# Side-chain changes in an antibody against a Streptomyces DUF5133 protein

The target is a DUF5133 domain-containing protein from Streptomyces, and the sequence used here may be just one domain of it.

Target sequence: MITPQPQILRALLARYADARIMQFENDTAANRSVLDDIAYTLCVTTGTCGIEEALATADDFLAGQQRAARAPRLSAPDTTPVSPTLAA

The site is almost entirely helical. It draws on target residues from Arg10 to Asp27 and from Ile51 to Leu62, mixing hydrophobic and charged side chains. The binder is an antibody Fv, made of heavy-chain and light-chain variable domains.

Starting design: VH: QVQLQQSGPRLVRPSQTLSLTCAISGDSVSSTLYADSWIRQSPSRGLEWLGRTYYRGSWNNDYAVSVKSRITVNPDTSRNQFTLQLNSVTPEDTALYYCAREIITFRNYGVFYWGQGTLVTVSS VL: QSALTQPASVSGSPGQSITISCTGTSSDIGGRDSVSWYQQHPDKAPKVLLYDVSKRLSGVSSRFSGSKSGNTASLTISGLQAEDQADYHCSSETDSNLYVFGGGTKLTVL

The two are predicted to dock like this:
Amino acid sequence: MITPQPQILRALLARYADARIMQFENDTAANRSVLDDIAYTLCVTTGTCGIEEALATADDFLAGQQRAARAPRLSAPDTTPVSPTLAA
Amino acid sequence: QVQLQQSGPRLVRPSQTLSLTCAISGDSVSSTLYADSWIRQSPSRGLEWLGRTYYRGSWNNDYAVSVKSRITVNPDTSRNQFTLQLNSVTPEDTALYYCAREIITFRNYGVFYWGQGTLVTVSS
Amino acid sequence: QSALTQPASVSGSPGQSITISCTGTSSDIGGRDSVSWYQQHPDKAPKVLLYDVSKRLSGVSSRFSGSKSGNTASLTISGLQAEDQADYHCSSETDSNLYVFGGGTKLTVL
């Protein structure tokens, strides 16, 4: 099971944003392929099924890390364990 | 390819409500990577960020302190649009209003898409 | 009053370098690495040149560079050209997750 480190997750998110910016500048198949590859890695890293969910999950995780001492009162009301095999 | 298309010029009387619409093509208003925002520009105040709406697990809004009591920004997913509603306008709200898209993750990377602008004049 | 302070105007001759400052506080520029710079020609919408303090979009000339120190970000344009004459705006995220712009700087190429 892969547990994301905050700095690895931040680096992946930055790479994703840079790839979206490159696609913004020049919408090509190559730039879309780079974007798709990073999106897949984010999905694997966050244990999610799609890029929209991956981004939301990553955001919640990093927000919790910045507030490490704080009890998560407003976190999603999901106590179900996240599947460790989403990358499968 | 993403394009933002705004409604045309507006003349609004003081104390009325300003309503503007921005249509998005080439992407969804609910795209998690983006926040959809309104920014206005006047000679006296330059660019002024007003507020945004974005989807992150649920719909969220952030509003500039200066307009927080009067502003609403809403998504319309069925029409793939988002709107500005600014209540109780005064002549100080006269400006060129832009709709825009911010690229946002755990941080804001900036405003990458801008509409063409809508001139709003508040006058009696 | 803009949240970020920029000089109202800056001028330079072709071939020179100029720097436009953008000063905020520890609650925005000082505490965040989210400074962006926008170029705006007359009657056009602003367009982004730099993000994350110093990252250039690939279509933006390497004559444009960005940096920050403390609460002040800087845009430097080297090898000044006539088409660089425009308004320049800075922006930053705040620690309240809001977004703020500078007052703008009119660059005149003499």

All structures and effects on binding described here are inferred by computation, and none has been observed in an experiment. Numbering is sequential along each chain and follows no antibody scheme. Each step changes the baseline, the best design so far. At first this is the starting design, which cannot be placed reliably on the target.

1. What does heavy-chain Phe112Met do in CDR-H3? It leaves the design about level with the baseline by the score. A flexible hydrophobic side chain replaces an aromatic ring, but neither version has a dependable position on the target, so their contacts cannot be compared. Phenylalanine stays.

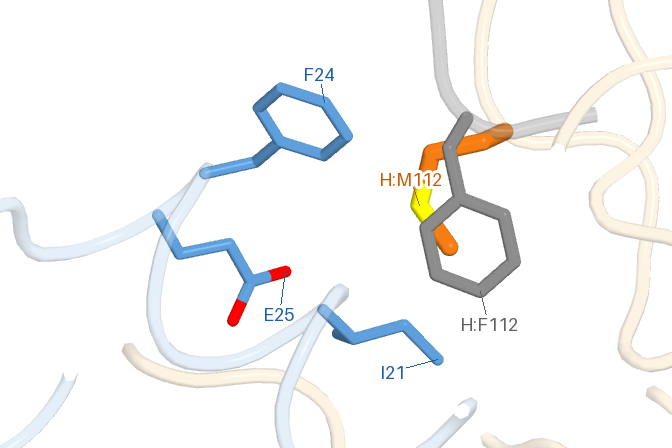
Heavy-chain Phe112Met, with the old side chain in gray, the new one in orange and target Ile21, Phe24 and Glu25 in blue. These views use one predicted model apiece and draw its polar contacts as dashes; the text goes by what most predictions agree on, which may be fewer bonds.

2. Does heavy-chain Tyr34Lys make a difference in CDR-H1? By the score, hardly any. The change trades an aromatic ring and its hydroxyl for a positive charge. The antibody's placement remains uncertain, and the lysine is not kept.

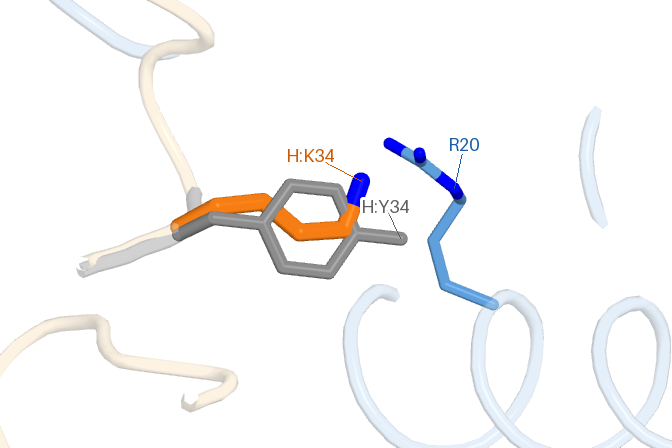
Heavy-chain Tyr34Lys and target Arg20, with the old binder laid onto the new pose.

3. How does heavy-chain Leu33Phe + Phe106Leu + light-chain Leu57Trp fare? It is inferior to the baseline by the score. CDR-H1 and CDR-L2 gain aromatic bulk while CDR-H3 loses some. Without a trustworthy complex, the contacts cannot say which change is responsible, and all are dropped.

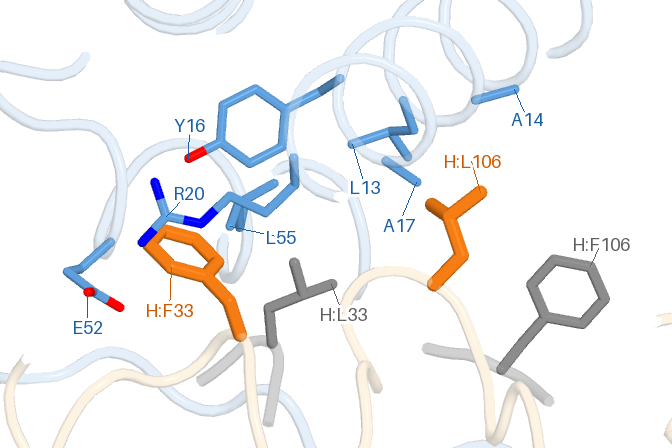
Heavy-chain Phe106Leu + Leu33Phe near target Leu13, Tyr16, Arg20 and Leu55, with the old binder overlaid on the new pose.

4. What follows from heavy-chain Arg56Tyr in CDR-H2? The variant and the baseline are roughly tied. The model does now settle on a pose, in which the tyrosine hydrogen-bonds to the backbone of target Glu52 and rests against Glu52, Ser75 and Pro77. A defined placement evidently need not bring an advantage, and arginine remains.

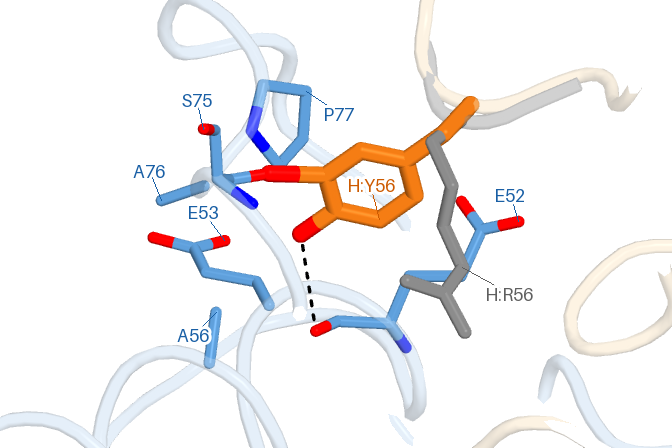
Heavy-chain Arg56Tyr near target Glu52, Ser75 and Pro77, with the old binder superposed on the new pose.

5. Where does heavy-chain Asp27Trp + Tyr34Gln + light-chain Ser58Arg land? It comes out about equal to the baseline by the score. Removing an acid from CDR-H1 and adding an arginine to CDR-L2 makes the antibody more positive, yet no reliable interface emerges. None of these changes is carried forward.

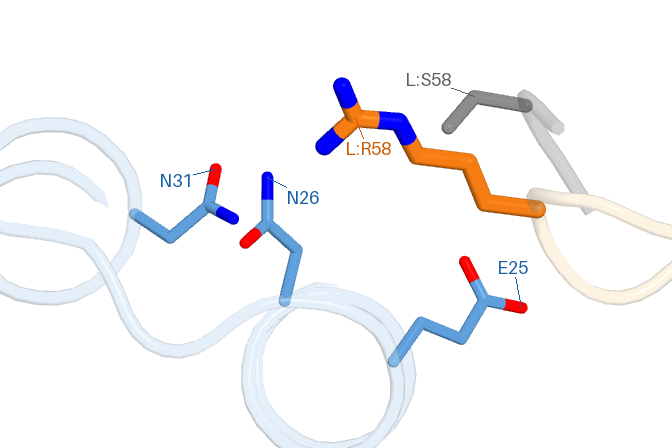
Light-chain Ser58Arg with target Glu25, Asn26 and Asn31.

6. What is the effect of heavy-chain Tyr109Val + Tyr113Val + light-chain Tyr51Asp? By the score, the result is inferior, so the baseline holds. Aromatic rings disappear from CDR-H3 and the light-chain framework. That may remove useful packing surface, but with the pose unresolved before and after, this is only a guess.

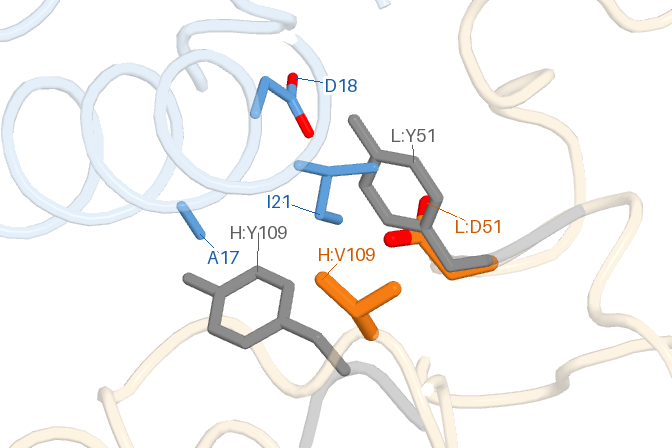
Heavy-chain Tyr109Val + light-chain Tyr51Asp near target Ala17, Asp18 and Ile21, with the old binder laid onto the new pose.

7. How does heavy-chain Arg56Thr compare with the baseline? Threonine proves inferior by the score and is discarded. There are no dependable contacts to explain it. Since tyrosine is tolerated here in step 4, the position may need a side chain with some reach, which the short, branched threonine lacks.

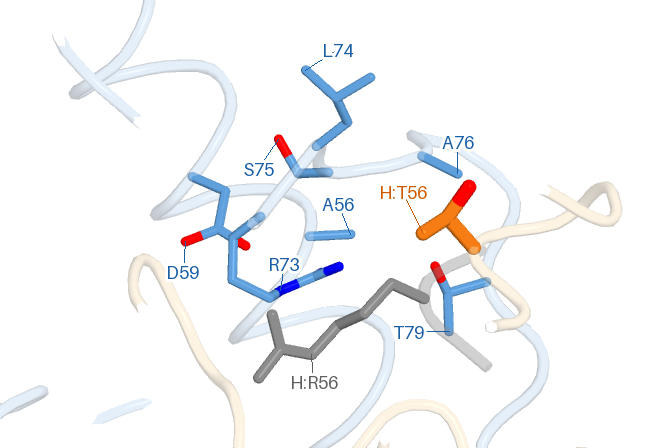
Heavy-chain Arg56Thr with target residues including Ala56, Asp59 and Arg73.

8. What happens with heavy-chain Phe112Met + light-chain Tyr51Lys + Ser58Arg? The combination is inferior by the score and is set aside. Its placement is unclear. The methionine is neutral alone and the arginine belongs to a neutral group in step 5, which casts suspicion on the lysine without isolating it.

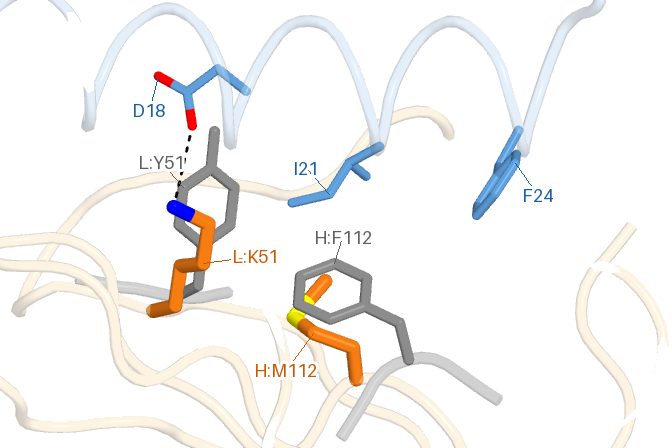
Light-chain Tyr51Lys + heavy-chain Phe112Met with target Asp18, Ile21 and Phe24.

9. Does heavy-chain Phe106Glu + Phe112Tyr + light-chain Tyr51Met alter the design's standing? Yes, it makes the design inferior by the score. CDR-H3 becomes more polar, gaining an acid and a hydroxyl, while the light chain loses a ring. A charge could be costly against a hydrophobic surface, but no credible pose supports that reading. The baseline is unchanged.

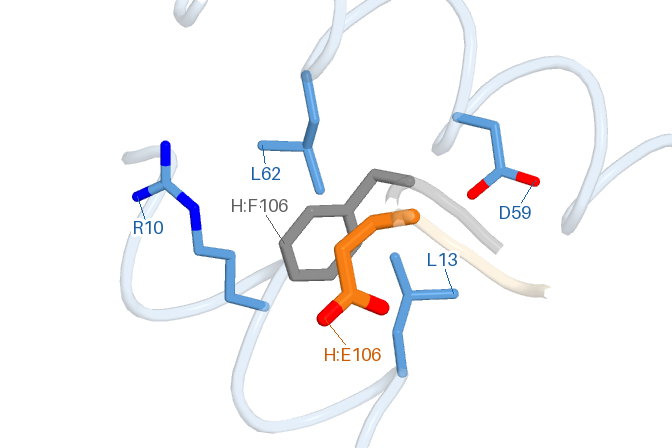
Heavy-chain Phe106Glu near target Arg10, Leu13, Asp59 and Leu62, with the old binder overlaid on the new pose.

10. What comes of heavy-chain Leu33Tyr + Thr105Tyr + light-chain Leu57Arg? The design is about on a par with the baseline, although it has a defined pose. Heavy-chain Tyr33 lies against target Leu55 and Asp59, hydrogen-bonding to Asp59 and the backbone of Leu55. Heavy-chain Tyr105 meets target Tyr16, Ala17 and Arg20, and light-chain Arg57 forms a salt bridge with target Glu25. These plausible contacts yield no clear predicted gain, and the changes are not kept.

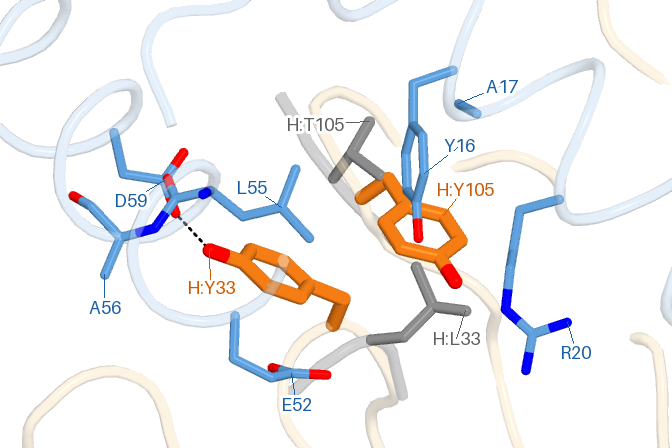
Heavy-chain Leu33Tyr + Thr105Tyr near target Tyr16, Arg20, Leu55 and Asp59, with the old binder superposed on the new pose.

11. And heavy-chain Thr105His on its own? The score is essentially unchanged. Histidine puts a larger polar side chain in CDR-H3, but the antibody's position stays in doubt, and threonine is retained.

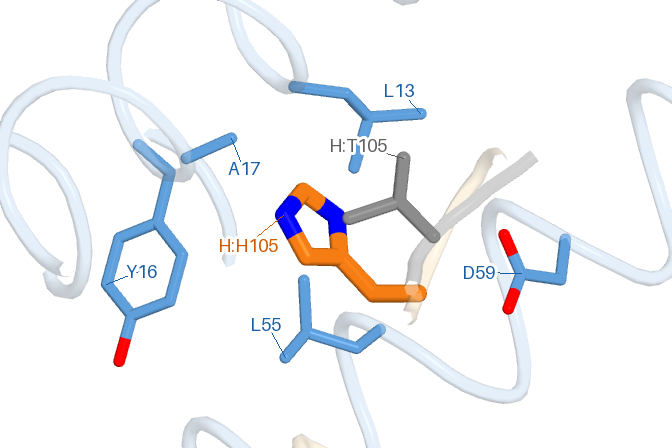
Heavy-chain Thr105His with target Leu13, Tyr16, Ala17, Leu55 and Asp59.

12. How does heavy-chain Leu33Gly + Thr105Ala + Phe106Leu fare? It is superior by the score and becomes the baseline. Each side chain shrinks, and a defined pose replaces the uncertain one. Heavy-chain Gly33 only grazes target Tyr16, Arg20 and Leu55. Heavy-chain Ala105 sits against target Leu13, and heavy-chain Leu106 against target Leu13 and Leu62, a good hydrophobic match. Less bulk may let the loops settle onto the helices, though no single change can take the credit. Phe106Leu also appears in the inferior design of step 3.

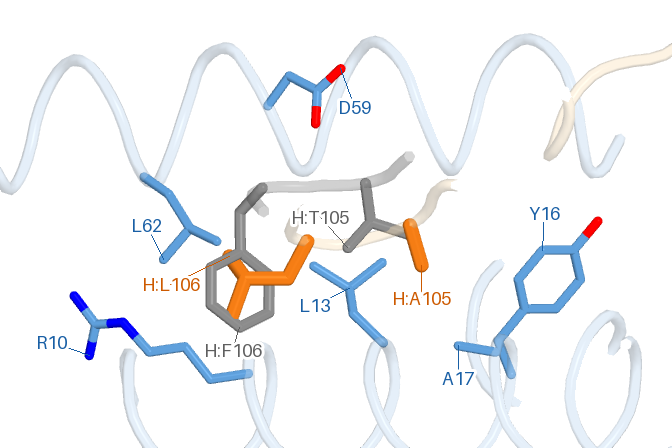
Heavy-chain Phe106Leu + Thr105Ala with target residues including Arg10, Leu13, Ala17 and Leu62.

13. What does heavy-chain Arg56Thr do on this baseline? It is far inferior by the score. The arginine lies along target Leu55, Ala56 and Asp59 and forms a salt bridge with Asp59, whereas the threonine variant can no longer be placed reliably. Threonine has neither the length nor the charge for that role, which suggests that arginine helps anchor the pose. Arginine stays.

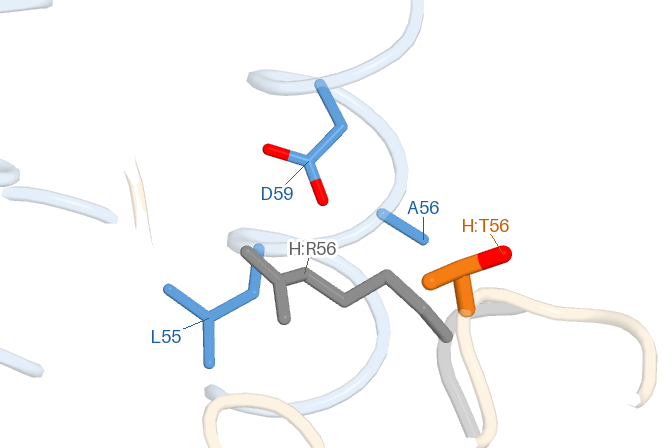
Heavy-chain Arg56Thr with target Leu55, Ala56 and Asp59.

14. What about light-chain Tyr51His, in the framework? By the score it is far superior, and it joins the baseline. The tyrosine hydrogen-bonds to target Asp18 and touches Ile21, while histidine keeps only the Ile21 contact. Light-chain Lys55 also loses its salt bridge to target Asp18, and heavy-chain Ala105 leaves target Leu13. In return, hydrogen bonds link the heavy-chain Gln1 backbone to target Asp27, heavy-chain Ser31 to target Arg20, and the heavy-chain Thr32 backbone to target Tyr16. The smaller ring may let the heavy chain seat better, so the predicted benefit could arise well away from the change.

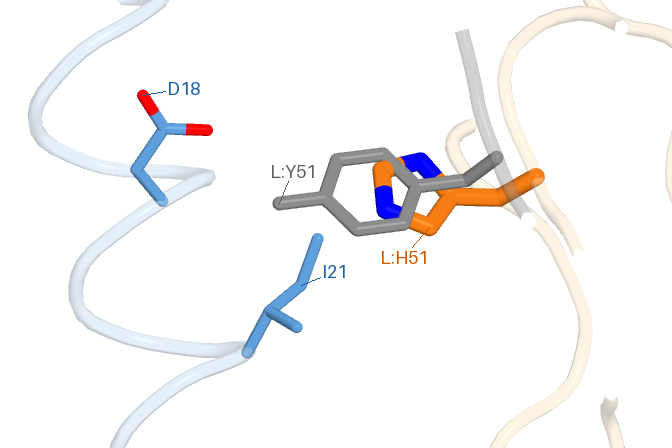
Light-chain Tyr51His with target Asp18 and Ile21.

15. Where does heavy-chain Thr32Ala + Ala105Leu + Leu106Phe leave the design? Far inferior by the score, so the baseline stands. Heavy-chain residue 32 keeps its backbone bond to target Arg20 and its contact with Glu52, but loses Tyr16, Ile51 and Leu55. Heavy-chain Leu105 spreads from target Ala17 onto Tyr16 and Leu55, while heavy-chain Phe106 keeps target Leu13 and exchanges Arg10 for Ala14. The pose shifts, separating heavy-chain Gln1, Ser31 and Tyr55 from target Asp27, Arg20 and Glu52, respectively. Added bulk in CDR-H3 may be displacing the antibody, although this step alone cannot assign the cause.

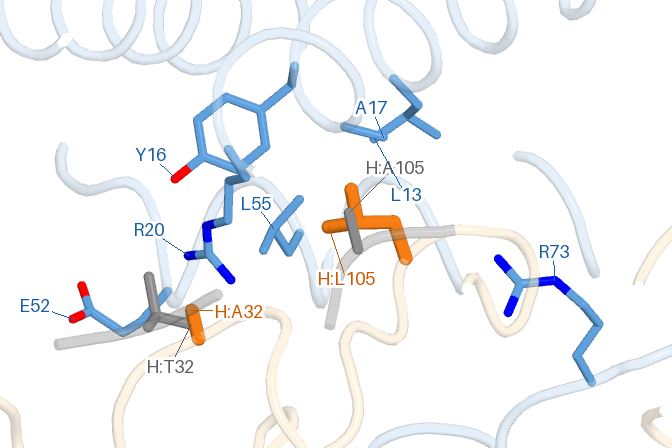
Heavy-chain Thr32Ala + Ala105Leu with target residues including Tyr16, Ala17, Arg20, Glu52 and Leu55.

16. What results from heavy-chain Ser31Asn + Gly57Thr + light-chain Ser58Tyr? The score marks this variant as far inferior, and it is dropped. Locally, little seems lost. Heavy-chain Asn31 still hydrogen-bonds to target Arg20, and heavy-chain Thr57 brushes target Ala56 and Asp60 where glycine brushes Glu52 and Ala56. Light-chain Tyr58 keeps the backbone bond to target Glu25 and adds packing there, and heavy-chain Arg56 gains contact with target Ala56. However, the heavy-chain Thr32 backbone loses its hydrogen bonds to target Tyr16 and Arg20. That is a plausible cause, though which change triggers it is unknown.

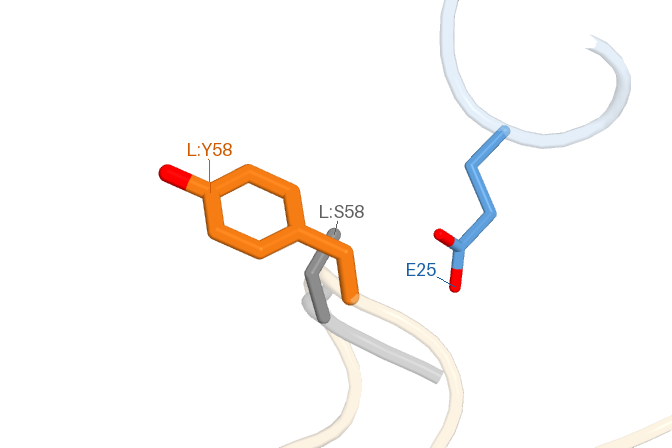
Light-chain Ser58Tyr with target Glu25.

17. How does heavy-chain Tyr34Glu compare with the baseline? Glutamate is inferior by the score. The tyrosine lies against target Arg20 and hydrogen-bonds to it, while glutamate stays in contact and forms a salt bridge. The charge pair looks attractive, but it may not repay the cost of stripping water from a carboxylate and losing a broad ring beside the arginine. Tyrosine is retained.

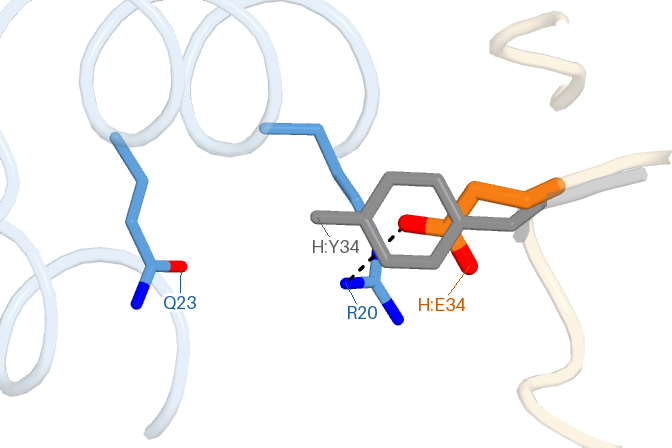
Heavy-chain Tyr34Glu with target Arg20 and Gln23.

18. What does heavy-chain Thr32Ala do alone? It is superior by the score and is carried forward. Alanine gives up target Leu55 but preserves the backbone bonds to Tyr16 and Arg20 and the packing against Ile51 and Glu52. Heavy-chain Arg56 gains target Ala56 and heavy-chain Tyr109 gains target Ile21, while heavy-chain Ser31 loses its bond to target Arg20. The position seems to work largely through its backbone. This result also points to the CDR-H3 changes, alone or in combination with this one, as the trouble in step 15.

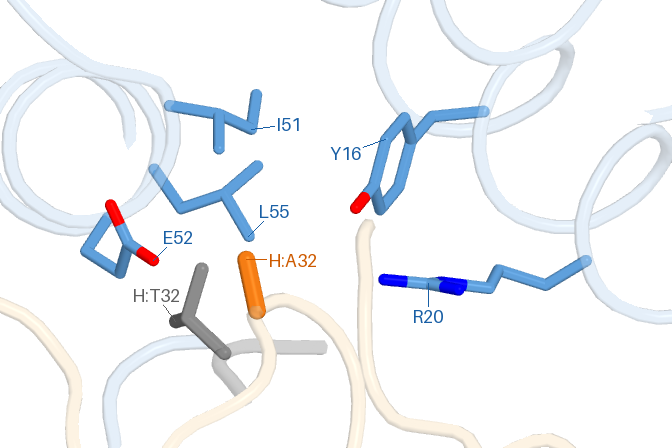
Heavy-chain Thr32Ala with target Tyr16, Arg20, Ile51, Glu52 and Leu55.

The best design overall is that of step 18, carrying heavy-chain Thr32Ala + Leu33Gly + Thr105Ala + Phe106Leu + light-chain Tyr51His. It is far superior to the start by the score, and its interface is predicted with confidence.

Final design: VH: QVQLQQSGPRLVRPSQTLSLTCAISGDSVSSAGYADSWIRQSPSRGLEWLGRTYYRGSWNNDYAVSVKSRITVNPDTSRNQFTLQLNSVTPEDTALYYCAREIIALRNYGVFYWGQGTLVTVSS VL: QSALTQPASVSGSPGQSITISCTGTSSDIGGRDSVSWYQQHPDKAPKVLLHDVSKRLSGVSSRFSGSKSGNTASLTISGLQAEDQADYHCSSETDSNLYVFGGGTKLTVL

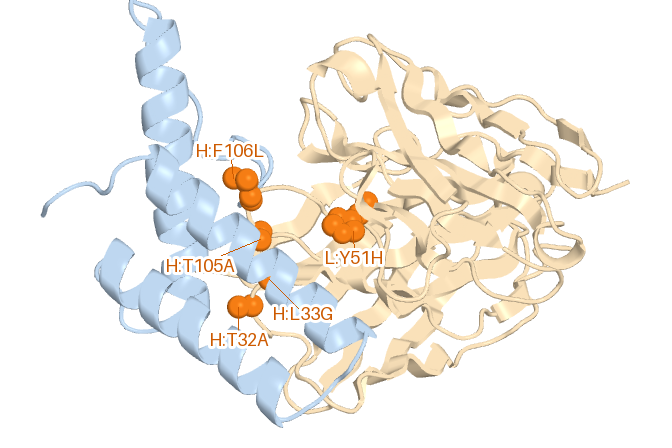
The whole final complex, with the target in pale blue, the binder in pale orange and the side chains that differ from the start as orange spheres.

So what does this target want from a binder? The predictions favor hydrophobic cover along the helix bearing target Leu13, Ala17, Ile21 and Phe24. At one end, heavy-chain Leu106 meets target Arg10 and Leu13. Heavy-chain Ile103, Ala105 and Tyr109 cover the middle, around target Ala17, Arg20 and Ile21. Heavy-chain Phe112 and Tyr113 join light-chain Val48 and Leu57 around target Phe24.

Polar contacts complete the modelled interface. The predictions favor a long, positive arginine at heavy-chain 56 for target Asp59, and tyrosine over glutamate at heavy-chain 34 for target Arg20. At heavy-chain 32 they favor a small residue whose backbone can bond to target Tyr16 and Arg20, and at light-chain 51 a compact histidine against target Ile21. Heavy-chain Tyr55 rests on target Glu52, while light-chain Ser58 and heavy-chain Gln1 hydrogen-bond to target Glu25 and Asp27, respectively.

Glycine, alanine and leucine at heavy-chain 33, 105 and 106 are favored as a group. The predictions argue against enlarging heavy-chain 105 and 106 together, shortening heavy-chain 56 to threonine, or disturbing the backbone bonds of CDR-H1. On this helical surface, they tend to favor side chains that leave the loops room to fit over those that simply add a local contact.